Mutating an antibody Fv against an Acinetobacter J domain-containing protein

The target was a J domain-containing protein from the Acinetobacter calcoaceticus/baumannii complex: MNTFINYYEILHVSQDAPVEIIRLAYKGLAQKYHPDRYQGNDANEKMQLINEALEVLTNENKRKDFDLKWLCCTKRDCSKFCVST

The starting binder was an antibody Fv: VH: DVQLQESGPSLVKPSQTLSLTCSVTGDSITSDAWSWIRKFPGNRLEYMGFVRKDGSATYNPSLKSRISITRDTSKNQYYLDLNSVTTEDTATYYCANADGGYWGQGTLVTVSA VL: DIVLTQSPATLSVTPGNSVSLSCRASQSVLLQLHWYQQKSHESPRLLIKYVDILLSGIPSRFSGSGSGTDFTLSINSVETEDFGMYFCQQTFNFPYTFGGGTKLEIK

Backbone model:
């Protein structure tokens, strides 16, 4: 339940990906996982995750805040910043 | 080369069920998701619903369970049933694949006494 | 339901000039905004998927831009075959919705 969601992994891009690449990755995944084409019972969950990833990673301030959590949760244990969501 | 063709009555009386068929050639209907879209007088488009590759369907809530979209894979056809129609259901009805790349010609259905 | 408001309702243009058509969403649809063209007595034709991806066979004079709530379809050097109705569509939340359309007509 207290799992850090790595939006860079959700979109299959590197942490330093430019916004243009993030947008392109989103479009490809959105087309793949769209509920009218994707048959998995997790279609809504997958779409929700890629939507969240785009919204955070293409907003300069939100991405900056996310990168602090990302650094804490993927590079070192910083319990103060790695909170459950 | 995928082609879609709508067929069915052009005139339906109020309170009856509107039933349309979309015939698909050039691809199997199990290979894609398929939708019904209608255009009212005055150029308003409404997405009515779609049927997935596994046969399950999702419907626009505005149609209040009046709608059913089904398919017959042996005939390579899918269907629209719209119950309890009123004159407000008068529109041109289109079948299309779900991503919008292929459309039928459309069929005008008039609901009139 | 997400409402898509297109403006202007009618756009008169002399062939050779460029135009921009607006689509505004009542809430963010991220990048899930698509553009259709419909000429008289024809079915809708998908022009652009996901804001700015032109479908195969669509002339390069068509382009799209925007994100979130504000989107634009641009036509550089309008040709006579471009006149007709243009609709935006969102596929972010079901039910998917269309804008009210912009009629592009000869001036």
């Amino acid at each position: 339940m207290n799992t850090f969601i790595n939006y860079y992994e959700i979109l299959h891009v590197s942490q330093d990906a430019p916004v243009e690449i993030i947008r392109l990755a989103y479009k490809g995944l959105a087309q793949k996982y769209h509920p009218d084409r994707y048959q998995g019972n997790d279609a809504n969950e997958k779409m929700q995750l890629i939507n969240e990833a785009l919204e955070v990673l293409t907003n300069e301030n939100k991405r900056k805040d996310f990168d602090l959590k990302w650094l804490c949760c993927t590079k070192r244990d910083c319990s103060k910043f790695c909170v459950s969501t | 080369d995928v082609q879609l063709q709508e067929s069915g009555p052009s005139l339906v009386k109020p309170s009856q069920t509107l039933s349309l068929t979309c015939s698909v050639t050039g691809d199997s209907i199990t290979s894609d998701a398929w939708s019904w879209i209608r255009k009212f007088p005055g150029n308003r488009l409404e997405y009515m619903g779609f049927v997935r590759k596994d046969g399950s369907a999702t419907y626009n809530p505005s149609l209040k369970s009046r709608i059913s979209i089904t398919r017959d894979t042996s005939k390579n056809q899918y269907y629209l049933d719209l119950n309890s129609v009123t004159t407000e259901d008068t529109a041109t009805y289109y079948c299309a694949n779900a991503d919008g790349g292929y459309w039928g010609q459309g069929t005008l259905v008039t609901v009139s006494a | 339901d997400i409402v898509l408001t297109q403006s202007p309702a009618t756009l008169s243009v002399t062939p050779g000039n460029s135009v921009s058509l607006s689509c505004r969403a009542s809430q963010s649809v991220l990048l899930q905004l698509h553009w259709y063209q419909q000429k008289s007595h024809e079915s809708p034709r998908l022009l652009i998927k996901y804001v700015d991806i032109l479908l195969s066979g669509i002339p390069s004079r068509f382009s799209g831009s925007g994100s979130g709530t504000d989107f634009t379809l641009s036509i550089n050097s309008v040709e006579t075959e471009d006149f007709g109705m243009y609709f935006c569509q969102q596929t972010f939340n079901f039910p998917y919705t269309f804008g009210g359309g912009t009629k592009l007509e000869i001036k």

The site had a helical part and a loop part. VL lay against the helices, around the target's Tyr26, Lys27, Asn51 and Leu54, while VH met the loop running from His34 through Pro35, Asp36 and Arg37 to Gln39. Below, binder residues are marked VH or VL, and unmarked residues belong to the target. Numbering is sequential along each chain and follows no antibody scheme.

All structures and outcomes here are model predictions, and none was checked by experiment. Each variant was made from the current lead, meaning the best design up to that point, and compared with it.

1. VH D54N changed an aspartate in CDR-H2 that only grazed Gln39. Compared with the starting design, it produced tighter predicted binding and became the current lead. VH Asn54 packed against Gln39 and hydrogen-bonded to it, while VH Asp32 gained a salt bridge with Arg37. An amide can both donate and accept hydrogen bonds, which may have made it a better partner for glutamine.

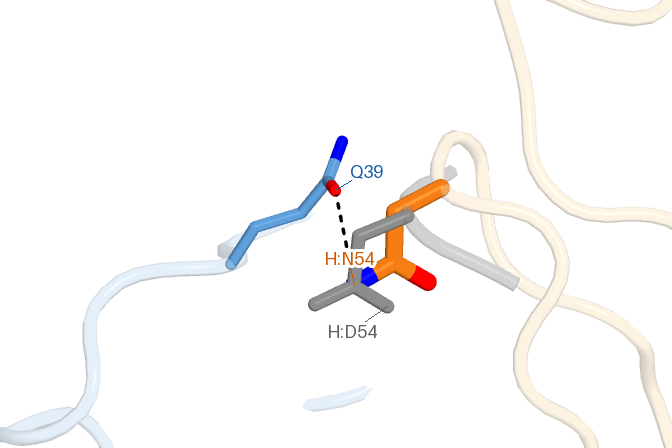
VH D54N beside Gln39, with the old side chain in gray, the new one in orange and target residues in blue. Throughout, dashed lines are the polar contacts of just the one model drawn; some don't hold up in repeat predictions, and the text doesn't count them.

2. VL K49N replaced a framework lysine that lay in faint contact with Gln31. Relative to the current lead, predicted binding deteriorated, and the mutation was dropped. The asparagine made equally little contact, so the local picture did not explain the result. Across the interface, VH Asn54 lost its hydrogen bond to Gln39, perhaps reflecting a small shift in pose.

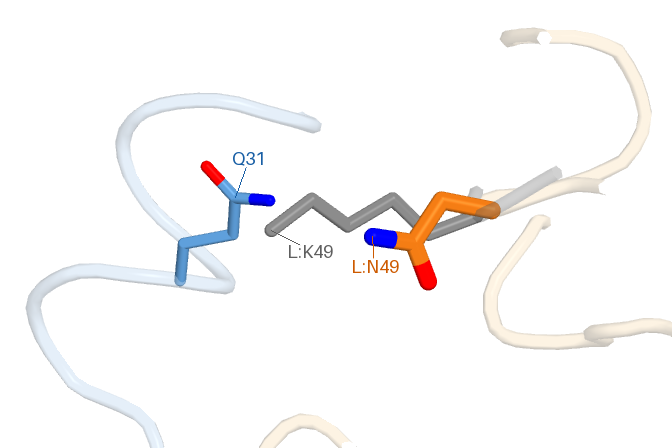
VL K49N near the target's Gln31.

3. VH D32N/N54D/D99G altered all the heavy-chain CDRs. VH Asp32 in CDR-H1 and VH Asp99 in CDR-H3 had formed salt bridges with Arg37, and VH Asn54 had bonded to Gln39. The variant was predicted to come out behind the current lead and was set aside. VH Asn32 found no stable partner, VH Asp54 only brushed Gln39, and VH Gly99 hardly reached Asp36. VH Arg52 also lost a hydrogen bond to the Pro35 backbone. Undoing the earlier gain at VH 54 plausibly contributed, but the combination could not assign blame.

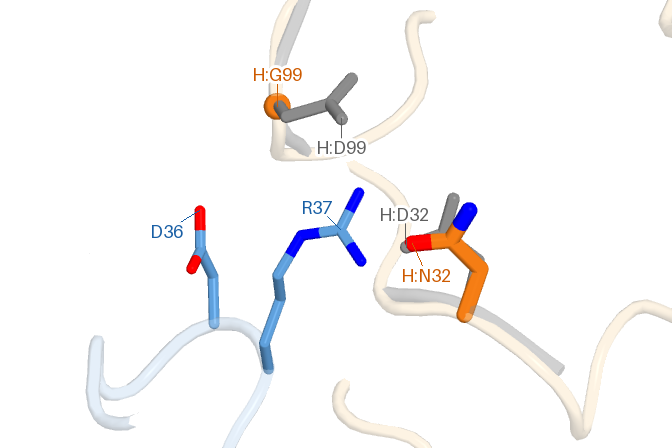
VH D99G and VH D32N, with Asp36 and Arg37 of the target.

4. VH D99L put a hydrophobic side chain in place of the CDR-H3 aspartate paired with Arg37. Engagement with the target was predicted to be impaired, so the lead stood. The leucine packed on Arg37, and VH Lys53 now sat close to that same positive charge. This repulsion, together with a bulky nonpolar group beside a charged loop, may have accounted for the loss.

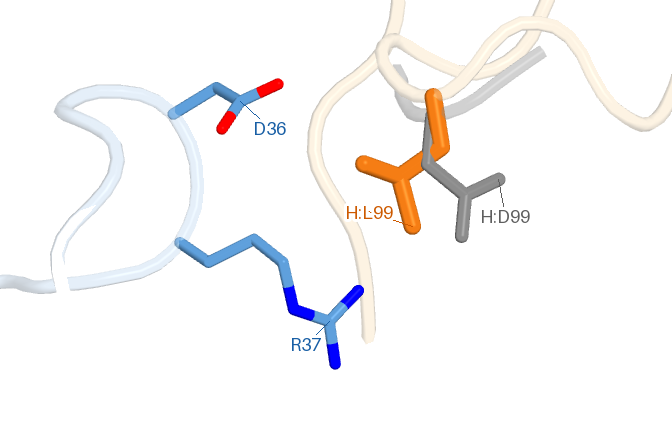
VH D99L beside the target's Asp36 and Arg37.

5. VH A57P changed a CDR-H2 alanine that had no lasting contact with the target. Per the model, binding moved neither up nor down, and the proline was not kept. It too stayed clear of the target, although VH Phe50 gained packing on Pro35. Proline restricts the backbone, and this position apparently tolerated that without benefiting.

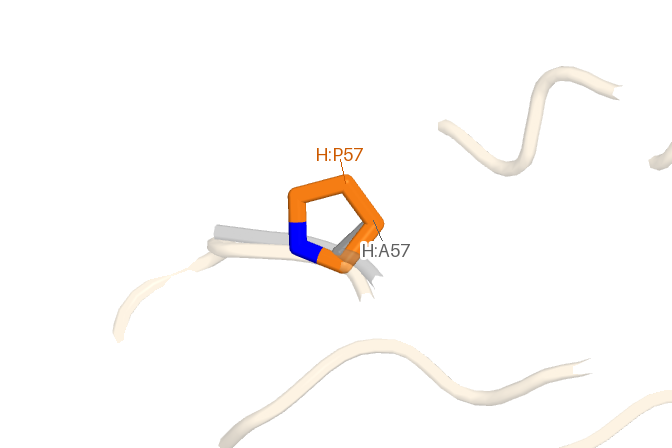
VH A57P, with no target residue near enough to be drawn.

6. VH D32N, now on its own, removed the charge from the CDR-H1 aspartate that paired with Arg37. The modelled grip neither tightened nor loosened, and the lead was unchanged. VH Asn32 made no persistent contact, while VH Phe50 again settled on Pro35. The salt bridge thus seemed dispensable, as exposed ones often are, and this mutation alone did not account for the decline in variant 3.

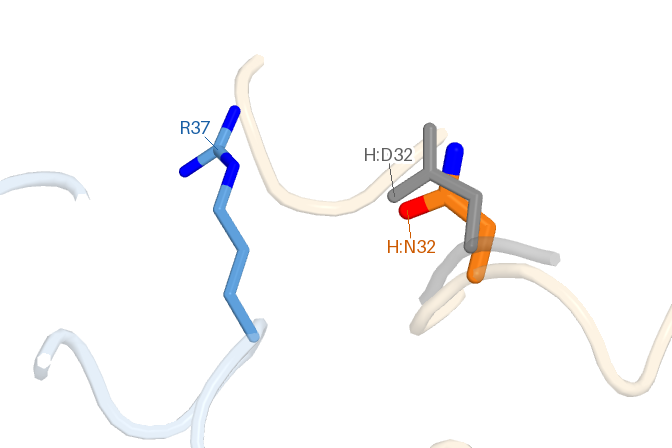
VH D32N and the target's Arg37.

7. VL T91Y enlarged a CDR-L3 residue whose backbone hydrogen-bonded to His34. It produced equivalent predicted binding and was not carried forward. The tyrosine kept the backbone bond, packed on His34 and Asp36, and hydrogen-bonded to Asp36. VL Lys49 gained a bond to Gln31, but VL Gln32 lost one to His34. The new contacts may only have repaid what was lost, including the cost of stripping water from polar groups.

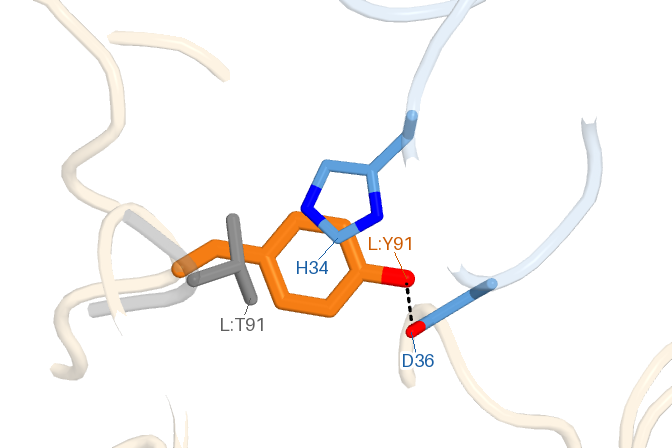
VL T91Y alongside His34 and Asp36 of the target.

8. VL L31T changed a CDR-L1 leucine nestled among Arg23, Tyr26, Lys27 and Leu54. Predicted binding deteriorated sharply, and the variant was discarded. The model could not place the binder reliably, so no new contacts could be read. Leucine probably filled a hydrophobic patch formed by Tyr26, Leu54 and the aliphatic stems of Arg23 and Lys27, which the shorter, polar threonine would cover poorly.

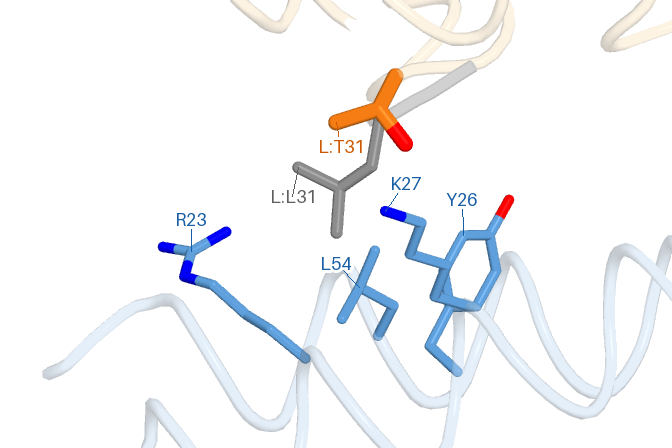
VL L31T among the target's Arg23, Tyr26, Lys27 and Leu54.

9. VH D32Y/D99G with VL L30Y replaced both aspartates paired with Arg37, along with a CDR-L1 leucine resting on Asn51, Leu54 and Glu55. The variant was expected to come out level with the current lead and was not adopted. VH Tyr32 packed on Asp36, VH Gly99 skimmed it, and the VH Ala33 backbone bonded to it. VL Tyr30 kept Asn51 and Leu54 but not Glu55. Hydrogen bonds from VH Arg52 to Pro35 and from VH Asn54 to Gln39 disappeared, so gains and losses may have cancelled.

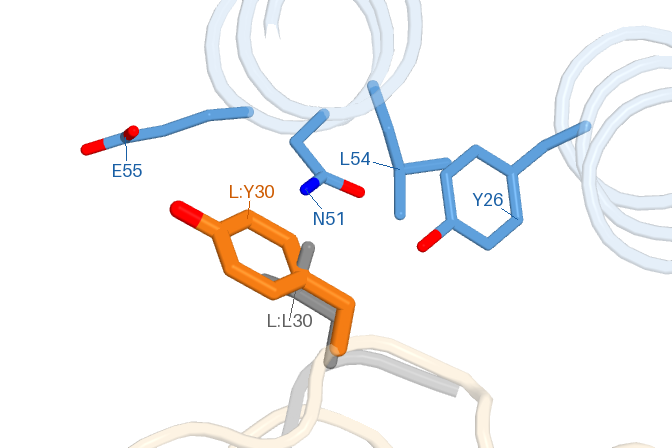
VL L30Y with the target's Tyr26, Asn51, Leu54 and Glu55.

10. VH D32Y with VL L30Y/F92Q repeated the two tyrosine mutations, at the positions facing Arg37 and the Asn51 helix, and changed a CDR-L3 phenylalanine that by now only brushed Asn51. Engagement was predicted to be enhanced, and this became the current lead. VL Gln92 hydrogen-bonded to Asn51, VL Tyr30 packed on Asn51 and Leu54, and VH Tyr32 lightly touched Asp36. VH Phe50 shifted from Asp36 to Pro35, VL Lys49 bonded to Gln31, and VH Asp99 came close to the like charge of Asp36. The overall fit may have improved, but no single mutation could be credited.

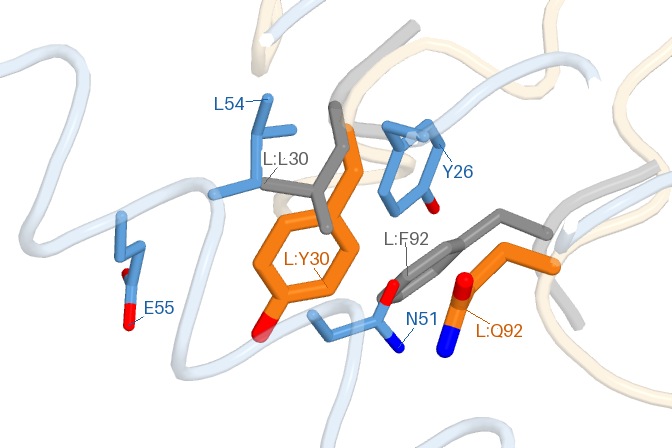
VL L30Y/F92Q facing the target's Tyr26, Asn51, Leu54 and Glu55.

11. VH A33S with VL Y50E/D52A touched both parts of the site. VH Ala33 in CDR-H1 had packed on Asp36. In CDR-L2, VL Tyr50 had lain across Lys27, Ala30 and Gln31, and VL Asp52 had formed salt bridges with Arg23 and Lys27. Per the model, binding moved steeply downward, and the lead was retained. No trustworthy pose emerged. Losing both an aromatic surface and a complementary charge against the same helix was a plausible cause, though the mutations were never separated.

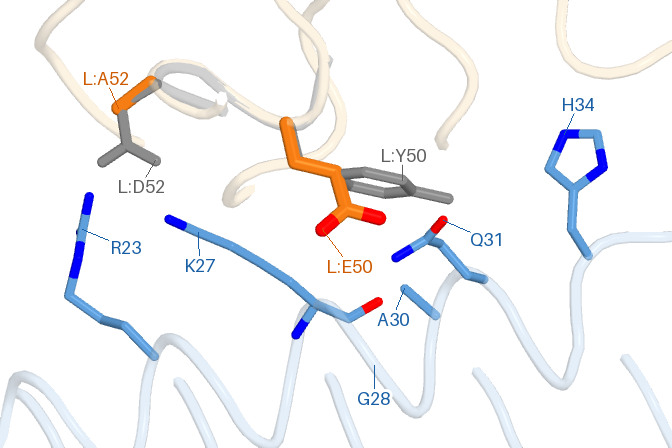
VL Y50E/D52A overlaid on the current lead's pose, near the target's Arg23, Lys27, Ala30 and Gln31.

12. VL Q92L exchanged the glutamine bonded to Asn51 for a nonpolar residue of similar size. The predicted grip neither tightened nor loosened, and the glutamine stayed. VL Leu92 made only glancing contact with Asn51. The hydrogen bond therefore seemed to be worth little, which argued against treating it as the explanation for variant 10.

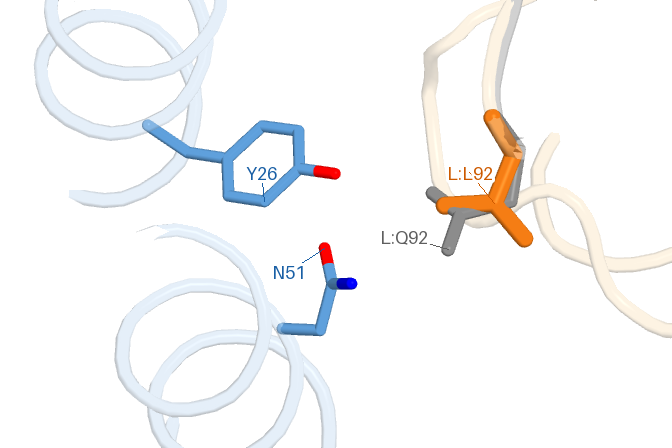
VL Q92L near Tyr26 and Asn51 of the target.

13. VH D99G, this time alone, removed the side chain of an aspartate that paired with Arg37 but also lay close to Asp36. It produced tighter predicted binding and became the current lead. The backbones of VH Gly99 and VH Ala98 hydrogen-bonded to Asp36, as did VH Asn97. VH Ala33 packed on Pro35, while VL Gln32 lost a bond to Tyr26. Glycine probably relieved the repulsion and let CDR-H3 close around Asp36, room that leucine would not have offered. In variants 3 and 9 the same glycine had scarcely reached Asp36, so its value seemed to depend on the surrounding sequence.

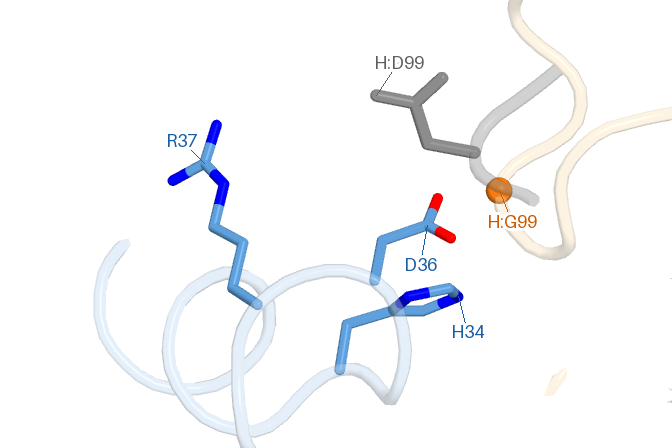
VH D99G beside the target's His34, Asp36 and Arg37.

14. VL L31P returned to the leucine seated against Arg23, Tyr26, Lys27 and Leu54. Predicted binding deteriorated severely, and the mutation was rejected. The model gave no dependable arrangement of the complex. Proline is nonpolar but lacks leucine's reach, and it may also have distorted CDR-L1.

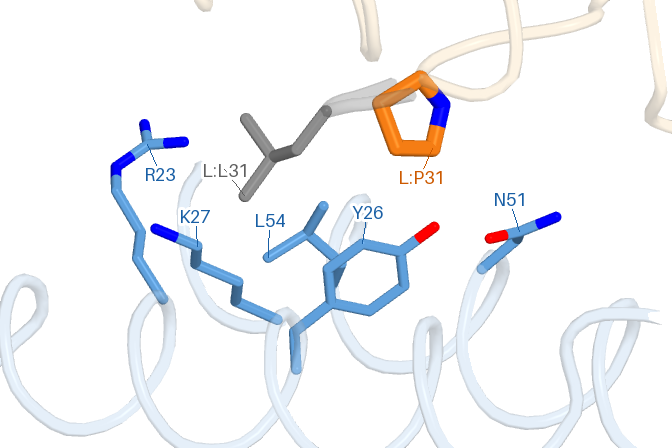
VL L31P with the target's Arg23, Tyr26, Lys27, Asn51 and Leu54.

15. VH F50S replaced the CDR-H2 phenylalanine that packed on Pro35. The variant was predicted to fall far behind the current lead and was abandoned. The serine did not hold contact with the target, and VH Asn97 and VH Ala98 lost their bonds to Asp36, although VL Gln32 regained its bond to Tyr26. Aromatic rings pack well against proline, and this one may also have positioned the target loop for CDR-H3.

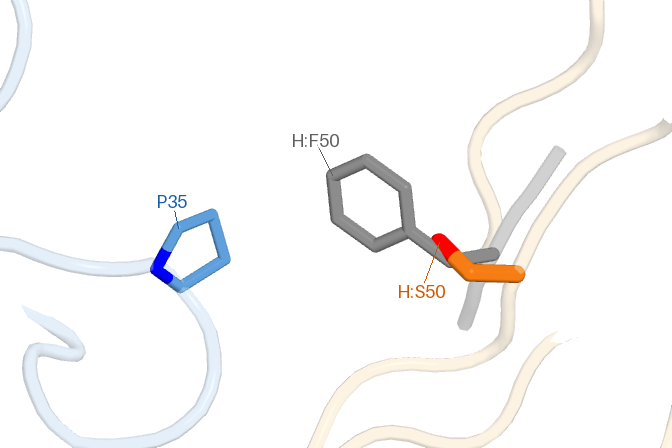
VH F50S opposite the target's Pro35.

16. VH A98V with VL L31F/Y96T changed the CDR-H3 alanine whose backbone bonded to Asp36, the leucine in the helical patch, and a CDR-L3 tyrosine at the fringe of Pro35. Engagement was predicted to be badly impaired, and the lead stood. The binding pose was too uncertain to interpret. Phenylalanine might have been too bulky for the patch, or valine might have crowded Asp36, but neither these effects nor the loss of the tyrosine was isolated.

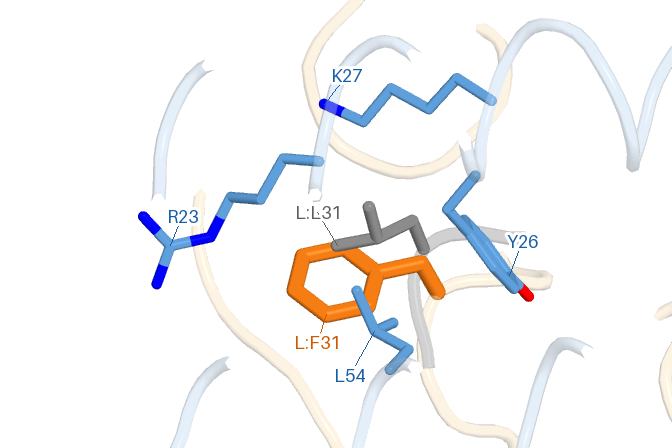
VL L31F among Arg23, Tyr26, Lys27 and Leu54 of the target.

17. VL V51D placed a negative charge at a CDR-L2 position that had only skirted Arg23. Per the model, binding moved neither up nor down, and the valine was kept. VL Asp51 did form a salt bridge with Arg23. At the rim of the site, that pairing probably offered little more than water already did.

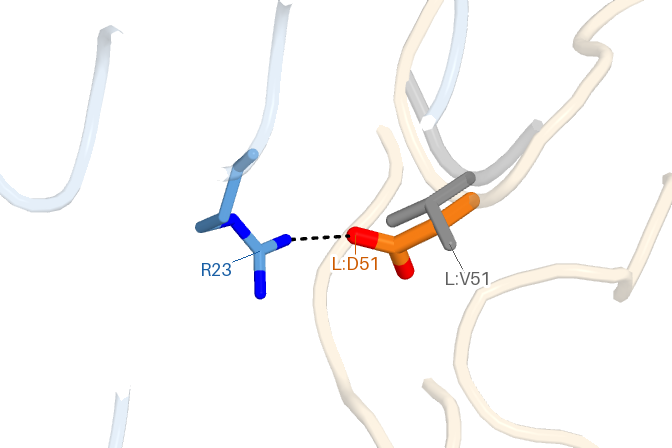
VL V51D next to the target's Arg23.

The best design overall was variant 13, carrying VH D32Y/D54N/D99G and VL L30Y/F92Q. It was predicted to bind far better than the starting design, with a confidently modelled interface.

Its sequence was: VH: DVQLQESGPSLVKPSQTLSLTCSVTGDSITSYAWSWIRKFPGNRLEYMGFVRKNGSATYNPSLKSRISITRDTSKNQYYLDLNSVTTEDTATYYCANAGGGYWGQGTLVTVSA VL: DIVLTQSPATLSVTPGNSVSLSCRASQSVYLQLHWYQQKSHESPRLLIKYVDILLSGIPSRFSGSGSGTDFTLSINSVETEDFGMYFCQQTQNFPYTFGGGTKLEIK

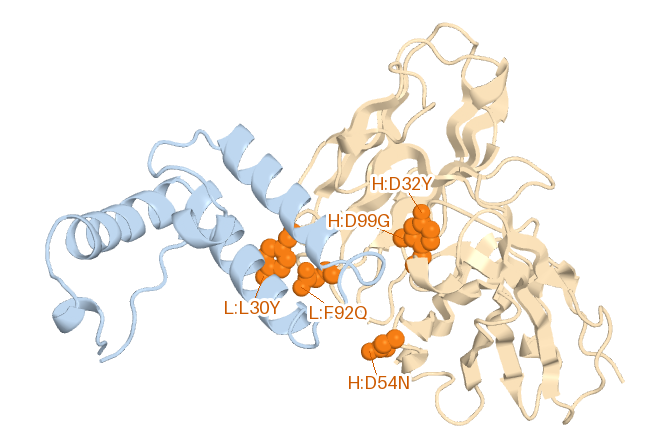
The whole final complex, with the target in pale blue, the binder in pale orange and the side chains that differ from the start as orange spheres.

On the target's helices, the predictions favored leucine at VL 31, filling the patch between Arg23, Tyr26, Lys27 and Leu54. They also supported keeping the aromatic VL Tyr50 and acidic VL Asp52 against Lys27, though these were only changed together and alongside VH A33S. Lysine was preferred to asparagine at VL 49, near Gln31. On the target's loop, they favored an aromatic ring at VH 50 over Pro35 and, in the final setting, glycine at VH 99, leaving CDR-H3 free to hydrogen-bond to Asp36. Asparagine was preferred to aspartate at VH 54, although its bond to Gln39 did not persist in the final model.

The predictions argued against shortening VL 31, putting a small polar residue at VH 50, or crowding Asp36 with an acidic or bulky side chain at VH 99. They gave little reward for salt bridges from VH 32 or VL 51, or for hydrogen bonds from the side chains at VL 91 and VL 92. What they favored most was close nonpolar packing on the helical patch and Pro35, with backbone hydrogen bonds around Asp36.